# Mutations in a minibinder against signal peptidase I

The target is signal peptidase I from Enterobacterales.

Target sequence: MNGCLPADFYMIDHSDKTIKTGELIAFNMPKSVRFIPENERVIKIVAGVGGDKLKVTMDGVYNGDKFFEANARRISKKYSIPSILIEKELIIPEGEVFLIGQTDHSWDSRFWGTVKLNSVIGKTYAIF

Starting binder sequence: MTERERKVAEIFRRMREITAKVSDRDEIIELLLQVVKEVMGEPIIVVGEKQQYRVSAEAIEPLPN

Predicted starting complex, target first:
């Protein structure tokens, strides 16, 4: 369960649903996507919130002056997803968040889109 | 810094002291759960590699995987 995450332990604060770019959140997967079943608990980094303009590249995600390094090439090659389907500019819809992973194996919003705020379990902390 | 952020920082501070002295992984997990219980005061989920816990002021409860 925790084997794909870089830290050994995470603390999920389900009493804190504040969402800030750059922080970890836990959420329930709202739909089954390839490799992640519906309602699976998932922990990802917030790369953007509603209203943010993002630029998604093969090297990561730009949100204004912030850059979230995330190499998409491993996933692109493994599952034959061409860069034209990954690289894009978007404005995140209100009430949604764009999520990226902590590793180059991460299956995240770059590939399957945003999630709605009602899927958020809470602010999450990596412990060690 | 919010009150919750202060509590989380205290947990990290205490865990740094613990991991400097304790190397047994099962003992470290037990101490982490106790520290979280003492510091947070409200229910929180701790996710480990093989086991999850709900930690509240009253109890530390294993959760189904």
């Amino acid at each position: 369960m925790n084997g794909c995450l870089p830290a050994d332990f995470y603390m999920i604060d389900h009493s804190d649903k504040t969402i800030k770019t750059g922080e970890l959140i836990a959420f329930n997967m709202p739909k089954s996507v390839r490799f992640i079943p519906e309602n699976e608990r998932v922990i990802k980094i917030v790369a953007g919130v509603g209203g943010d303009k993002l630029k998604v590249t093969m090297d990561g995600v730009y949100n204004g002056d912030k850059f979230f390094e995330a190499n998409a090439r491993r996933i692109s090659k493994k599952y034959s997803i061409p860069s034209i389907l990954i690289e894009k500019e978007l404005i995140i819809p209100e009430g949604e968040v764009f999520l990226i992973g902590q590793t180059d194996h991460s299956w995240d919003s770059r590939f399957w889109g945003t999630v709605k705020l009602n899927s958020v379990i809470g602010k999450t902390y990596a412990i060690f | 810094m919010t009150e919750r952020e202060r509590k989380v920082a205290e947990i990290f501070r205490r865990m740094r002291e613990i991991t400097a002295k304790v190397s047994d992984r099962d003992e470290i997990i037990e101490l982490l759960l106790q520290v979280v219980k003492e510091v947070m005061g409200e229910p929180i989920i701790v996710v480990g590699e093989k086991q999850q816990y709900r930690v509240s002021a009253e109890a530390i409860e294993p959760l189904p995987n």

All structures and mutational effects come from comparing computed models of the complex, and none is measured.

(1) I44H is predicted to lower affinity relative to the parent sequence, meaning the best design so far. Binder I44, in strand 1, rests against target M11, I12 and D13, whereas the histidine variant cannot be placed reliably on the target. A polar ring probably suits the nonpolar side chain of target M11 less well than an aliphatic group does.

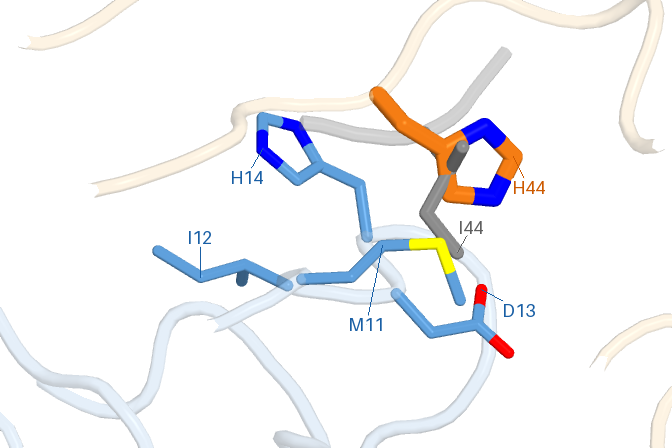
I44H beside target M11, I12, D13 and H14, with the old side chain in gray, the new one in orange and target residues in blue. In every panel, a dashed line is a polar contact in that particular model; the description keeps to bonds found in a majority of the models.

(2) For V8N+I44M, binding is expected to be weaker than that of the parent sequence. Binder V8 in helix 1 contacts target M11 and Y125, so both mutations alter the surroundings of target M11, and no dependable complex results. Either the polar amide or the flexible, unbranched methionine could be responsible.

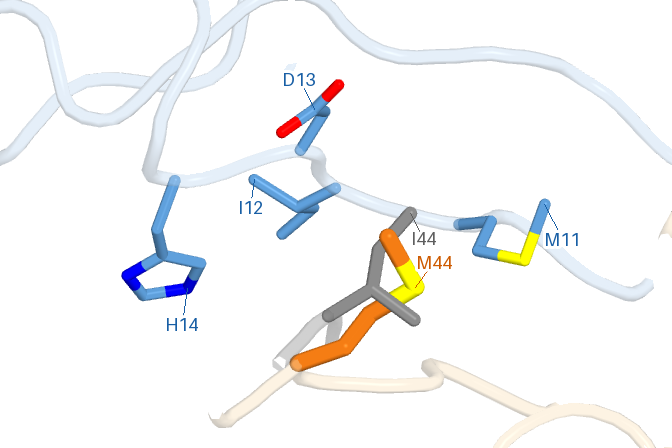
I44M with target M11, I12, D13 and H14.

(3) Predicted affinity following I28W+Q52S is essentially unchanged. Binder I28 in helix 2 has no consistent partner, while tryptophan reaches target F9 and F128. In strand 2, binder Q52 hydrogen-bonds to target R41, which the shorter serine only grazes. The gain and loss may offset each other, or both may be minor. Neither mutation is kept.

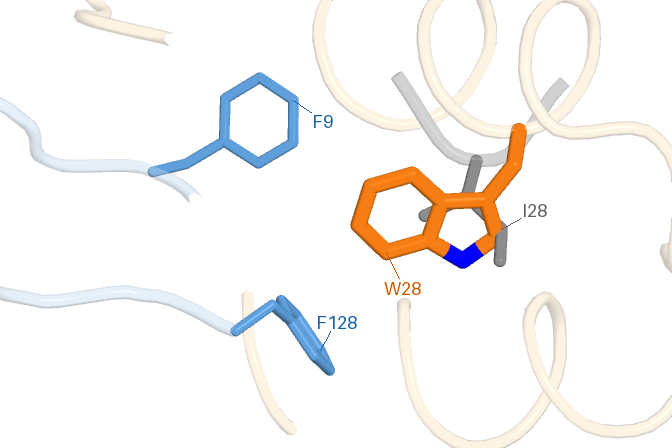
I28W with target F9 and F128.

(4) The R25Y mutant looks equivalent to the parent sequence in the models and is not retained. Binder R25 in helix 2 forms a salt bridge with target D8, whereas tyrosine lies against target F9. Aromatic packing may compensate for the missing charge pair.

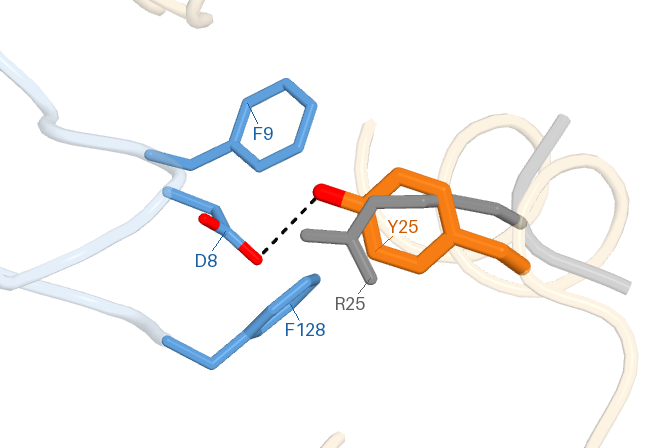
R25Y with target D8, F9 and F128.

(5) The computed effect of R4K+F12E on binding is detrimental. In helix 1 of the parent sequence, R4 forms a salt bridge with target D13, and F12 covers target A126 and I127. The mutant has no well-defined binding mode. Since lysine preserves the positive charge, placing glutamate on a nonpolar patch is the likelier cause, although the mutations are not tested separately.

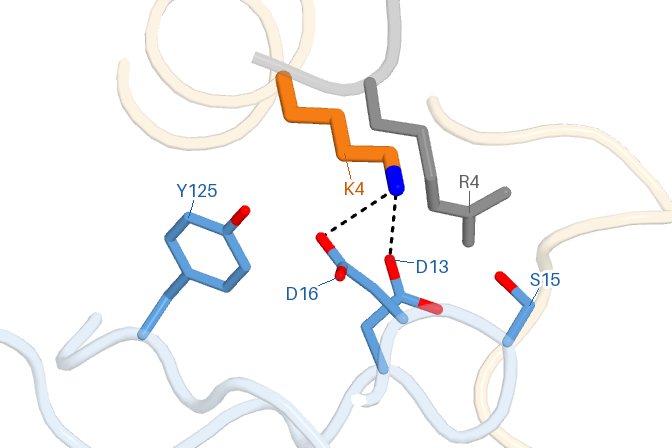
R4K with target D13, S15, D16 and Y125.

(6) The M15F+G48P form of the binder is predicted to grip the target less tightly. Binder M15 in helix 1 contacts target F128, and binder G48 sits in a loop that brushes target N2, D8 and F9. With both replaced, the binder's placement becomes uncertain. Phenylalanine may crowd the interface, or proline may restrict the loop unfavorably.

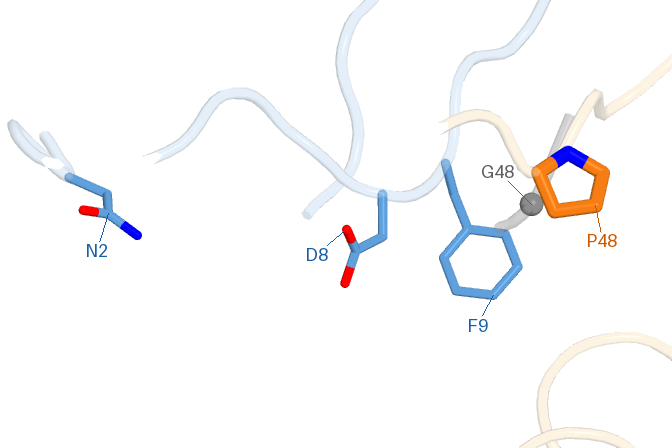
G48P with target N2, D8 and F9.

(7) V8I shows no real departure from the parent sequence in predicted affinity and is not kept. Isoleucine at this helix 1 position maintains the contact with target Y125 but loses the one with target M11. The site appears to accept a slightly larger aliphatic side chain without benefiting from it.

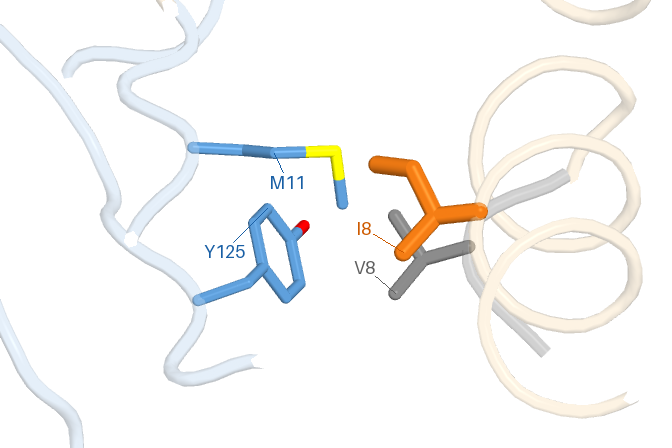
V8I with target M11 and Y125.

(8) For V36I, binding is expected to be on par with that of the parent sequence. Binder V36 in helix 2 only just reaches target M11, and the added carbon makes this a full contact. The closer packing brings no evident advantage, so valine stays.

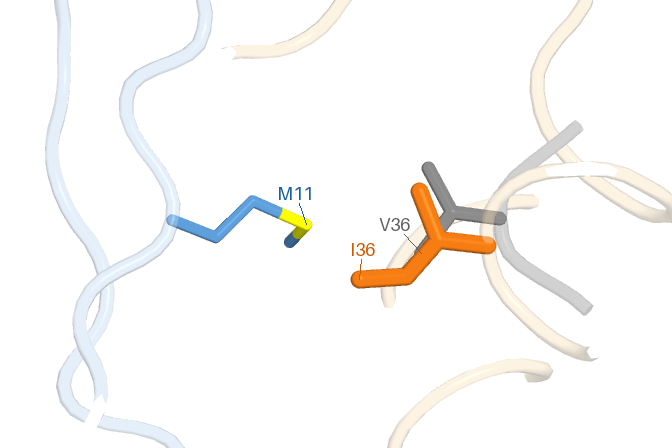
V36I with target M11.

(9) Modelled affinity following F12D is lower. Binder F12 lies over target A126 and I127, and with aspartate in its place no reliable complex is obtained. This single mutation supports the reading of design 5: a carboxylate is costly to remove from water and probably cannot replace a ring on this hydrophobic surface.

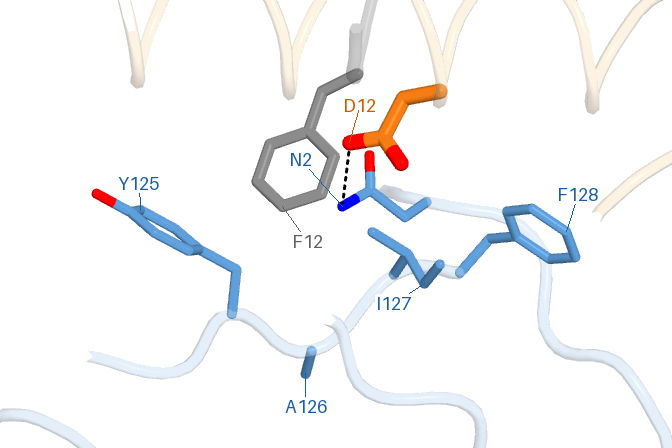
F12D with target N2, Y125, A126, I127 and F128.

(10) The M40K+P43N mutant looks like a step backward in predicted binding. Binder M40 in helix 2 has no persistent target contact, and binder P43, in the following loop, lightly touches target H14. These sparse contacts do not explain why the mutant lacks a settled position on the target.

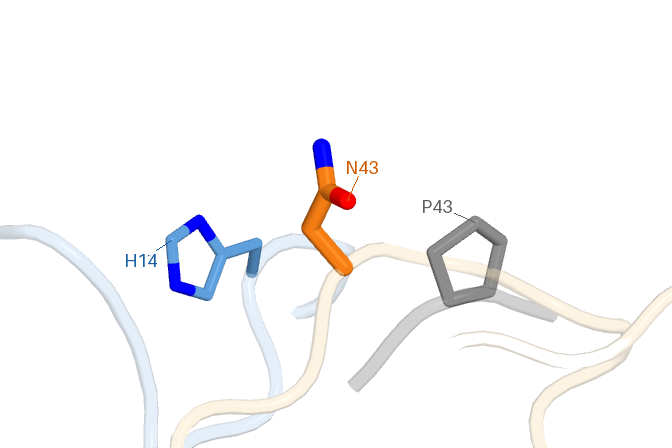
P43N with target H14.

(11) The predicted effect of I44V on binding is favorable, and the mutation enters the parent sequence. Isoleucine contacts target M11, I12 and D13, while valine keeps only M11, against which binder M40 now also settles. Valine retains the nonpolar, β-branched character that suits a strand, unlike histidine or methionine, neither of which is β-branched. Its smaller size may let neighboring residues fit more closely.

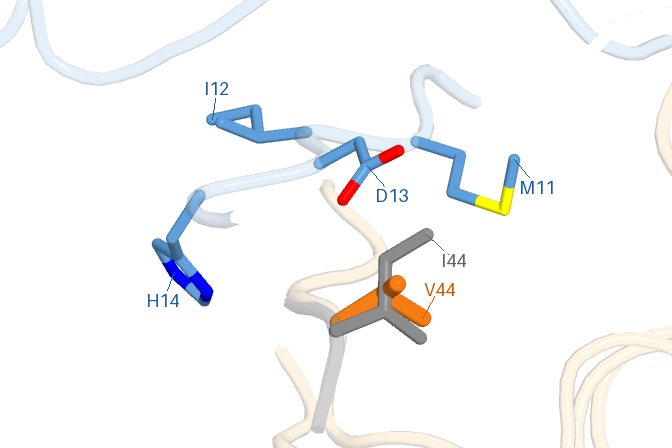
I44V with target M11, I12, D13 and H14.

(12) The V46F form is expected to hold the target less tightly than the new parent sequence. Binder V46 makes glancing contact with target F9, Y10 and M11, and the mutant yields no trustworthy bound arrangement. Its strand 1 neighbors, binder I45 and V47, form backbone hydrogen bonds with target I12 and Y10, so a bulky ring between them may disrupt the strand pairing.

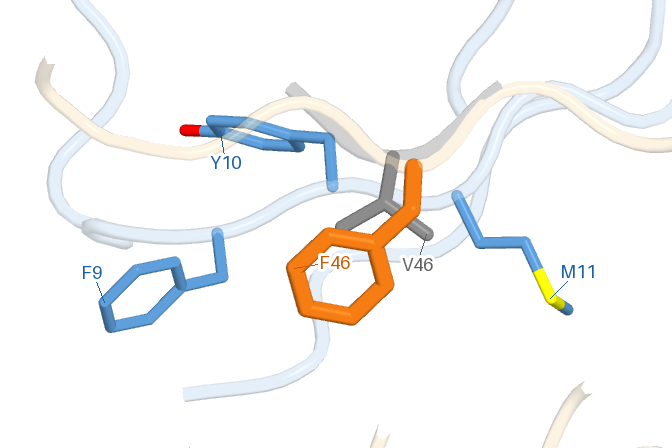
V46F with target F9, Y10 and M11.

(13) Y53E gives a decline in computed affinity from the parent sequence. Binder Y53 in strand 2 makes no sustained contact with the target, yet the mutant cannot be positioned with confidence. The contacts offer no explanation, though an effect on the binder's own fold is possible.

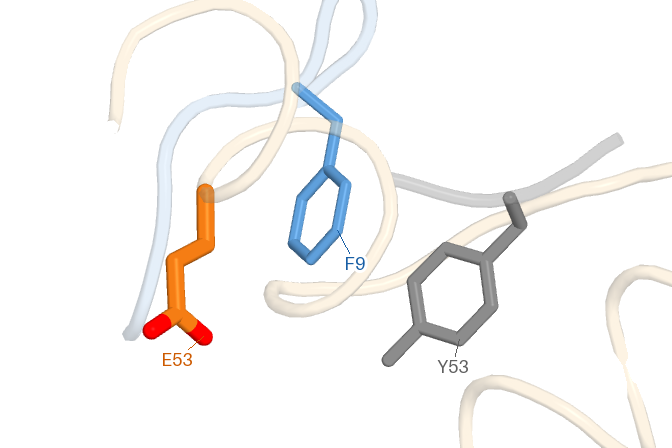
Y53E, laid onto the earlier design's pose, with target F9.

(14) For M15E+E49M, binding is expected to be much stronger than that of the parent sequence, and both mutations are carried forward. In helix 1, binder M15 only skims target I127 and F128 at this stage, whereas E15 packs against I127, presumably through its methylene groups. In the loop, binder E49 is in marginal contact with target D8, and M49 rests against it. Binder R25 and L32 also gain target F128, and binder L33 gains target F9, while binder V47 loses its packing against target I12. Removing a negative charge near target D8 may relieve repulsion, but neither mutation can be credited alone.

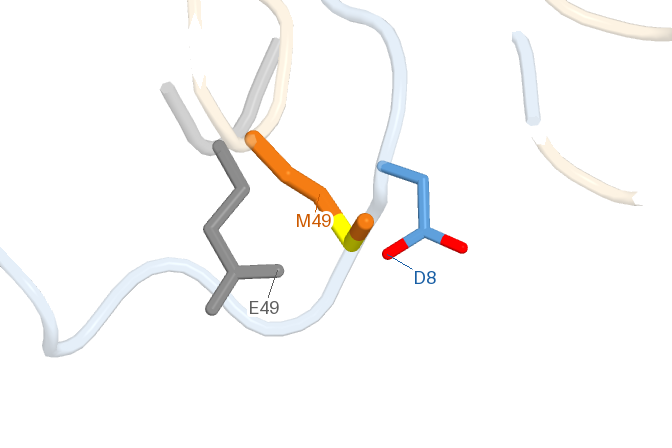
E49M with target D8.

(15) Predicted affinity following V8W is far lower. Binder V8 now contacts only target Y125, while tryptophan also reaches target M11 and hydrogen-bonds to target D13. Further contacts appear, including a salt bridge from binder E5 to target K20. However, binder I11 loses target M11 and I127, and binder F12 also loses target I127. The large ring seems to displace helix 1 from hydrophobic packing that matters more than the added contacts.

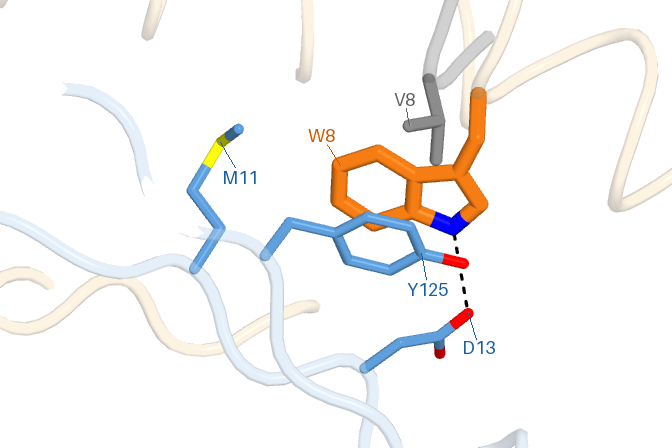
V8W with target M11, D13 and Y125.

(16) The F12L mutant looks like a large step backward in modelled binding. Binder F12 spans target Y125, A126 and I127, of which leucine retains only I127. Along helix 1, binder I11 and E15 lose target I127, and binder T19 loses target F128. New packing by binder V46 and V47 and a salt bridge from binder E5 to target K123 do not compensate. Together with designs 5 and 9, this suggests that the site needs a broad aromatic face as well as hydrophobicity.

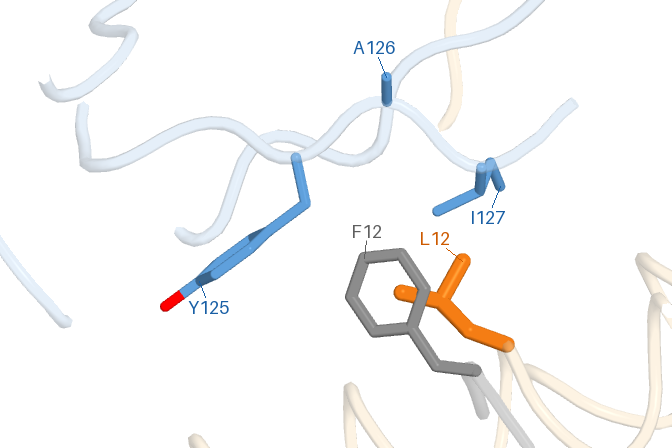
F12L with target Y125, A126 and I127.

(17) The computed effect of G48T on binding is favorable, and the mutation is kept. Glycine in this binder loop grazes target D8, and threonine makes similarly light contact with target D8 and F9. Elsewhere, binder I45 gains packing against target H14 and R41, while binder M49 loses its packing against target D8. The benefit may be indirect: threonine could steady the loop and reseat strand 1 without the tight backbone restriction of proline.

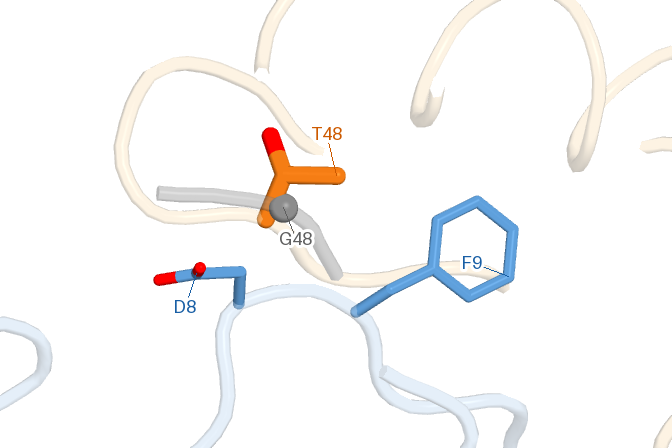
G48T with target D8 and F9.

The best design overall is I44V+M15E+E49M+G48T, which has a confidently modelled interface and is predicted to bind far better than the starting sequence.

Final binder sequence: MTERERKVAEIFRREREITAKVSDRDEIIELLLQVVKEVMGEPVIVVTMKQQYRVSAEAIEPLPN

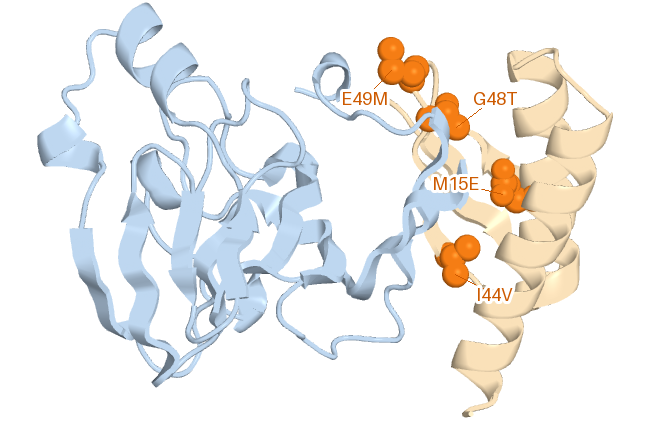
The final complex, with the target in pale blue, the binder in pale orange and side chains that differ from the start as orange spheres.

The predictions favor a binder that pairs a strand with the target and covers the adjacent hydrophobic surface, formed by target F9, M11 and Y125 to F128, with its helices. Binder I45 and V47 supply the backbone hydrogen bonds to target I12 and Y10, and valine is the preferred residue among those tried at binder positions 44 and 46. On helix 1, the models favor phenylalanine at position 12 and valine or isoleucine at position 8, with binder I11 and T19 extending the packing. On helix 2, the nonpolar binder residues I28, I29, L32, L33, V36 and M40 together cover target F9, M11, I127 and F128.

Around this core, binder R4 and R25 pair with target D13 and D8, and binder Q52 hydrogen-bonds to target R41, although R25 and Q52 appear replaceable. Threonine is favored at binder position 48, as is glutamate at 15 combined with methionine at 49. The predictions argue against acidic residues or leucine at binder position 12, bulky rings at 8 and 46, histidine at 44 and glutamate at 53. They also disfavor adding contacts at the expense of helix 1 packing against target I127.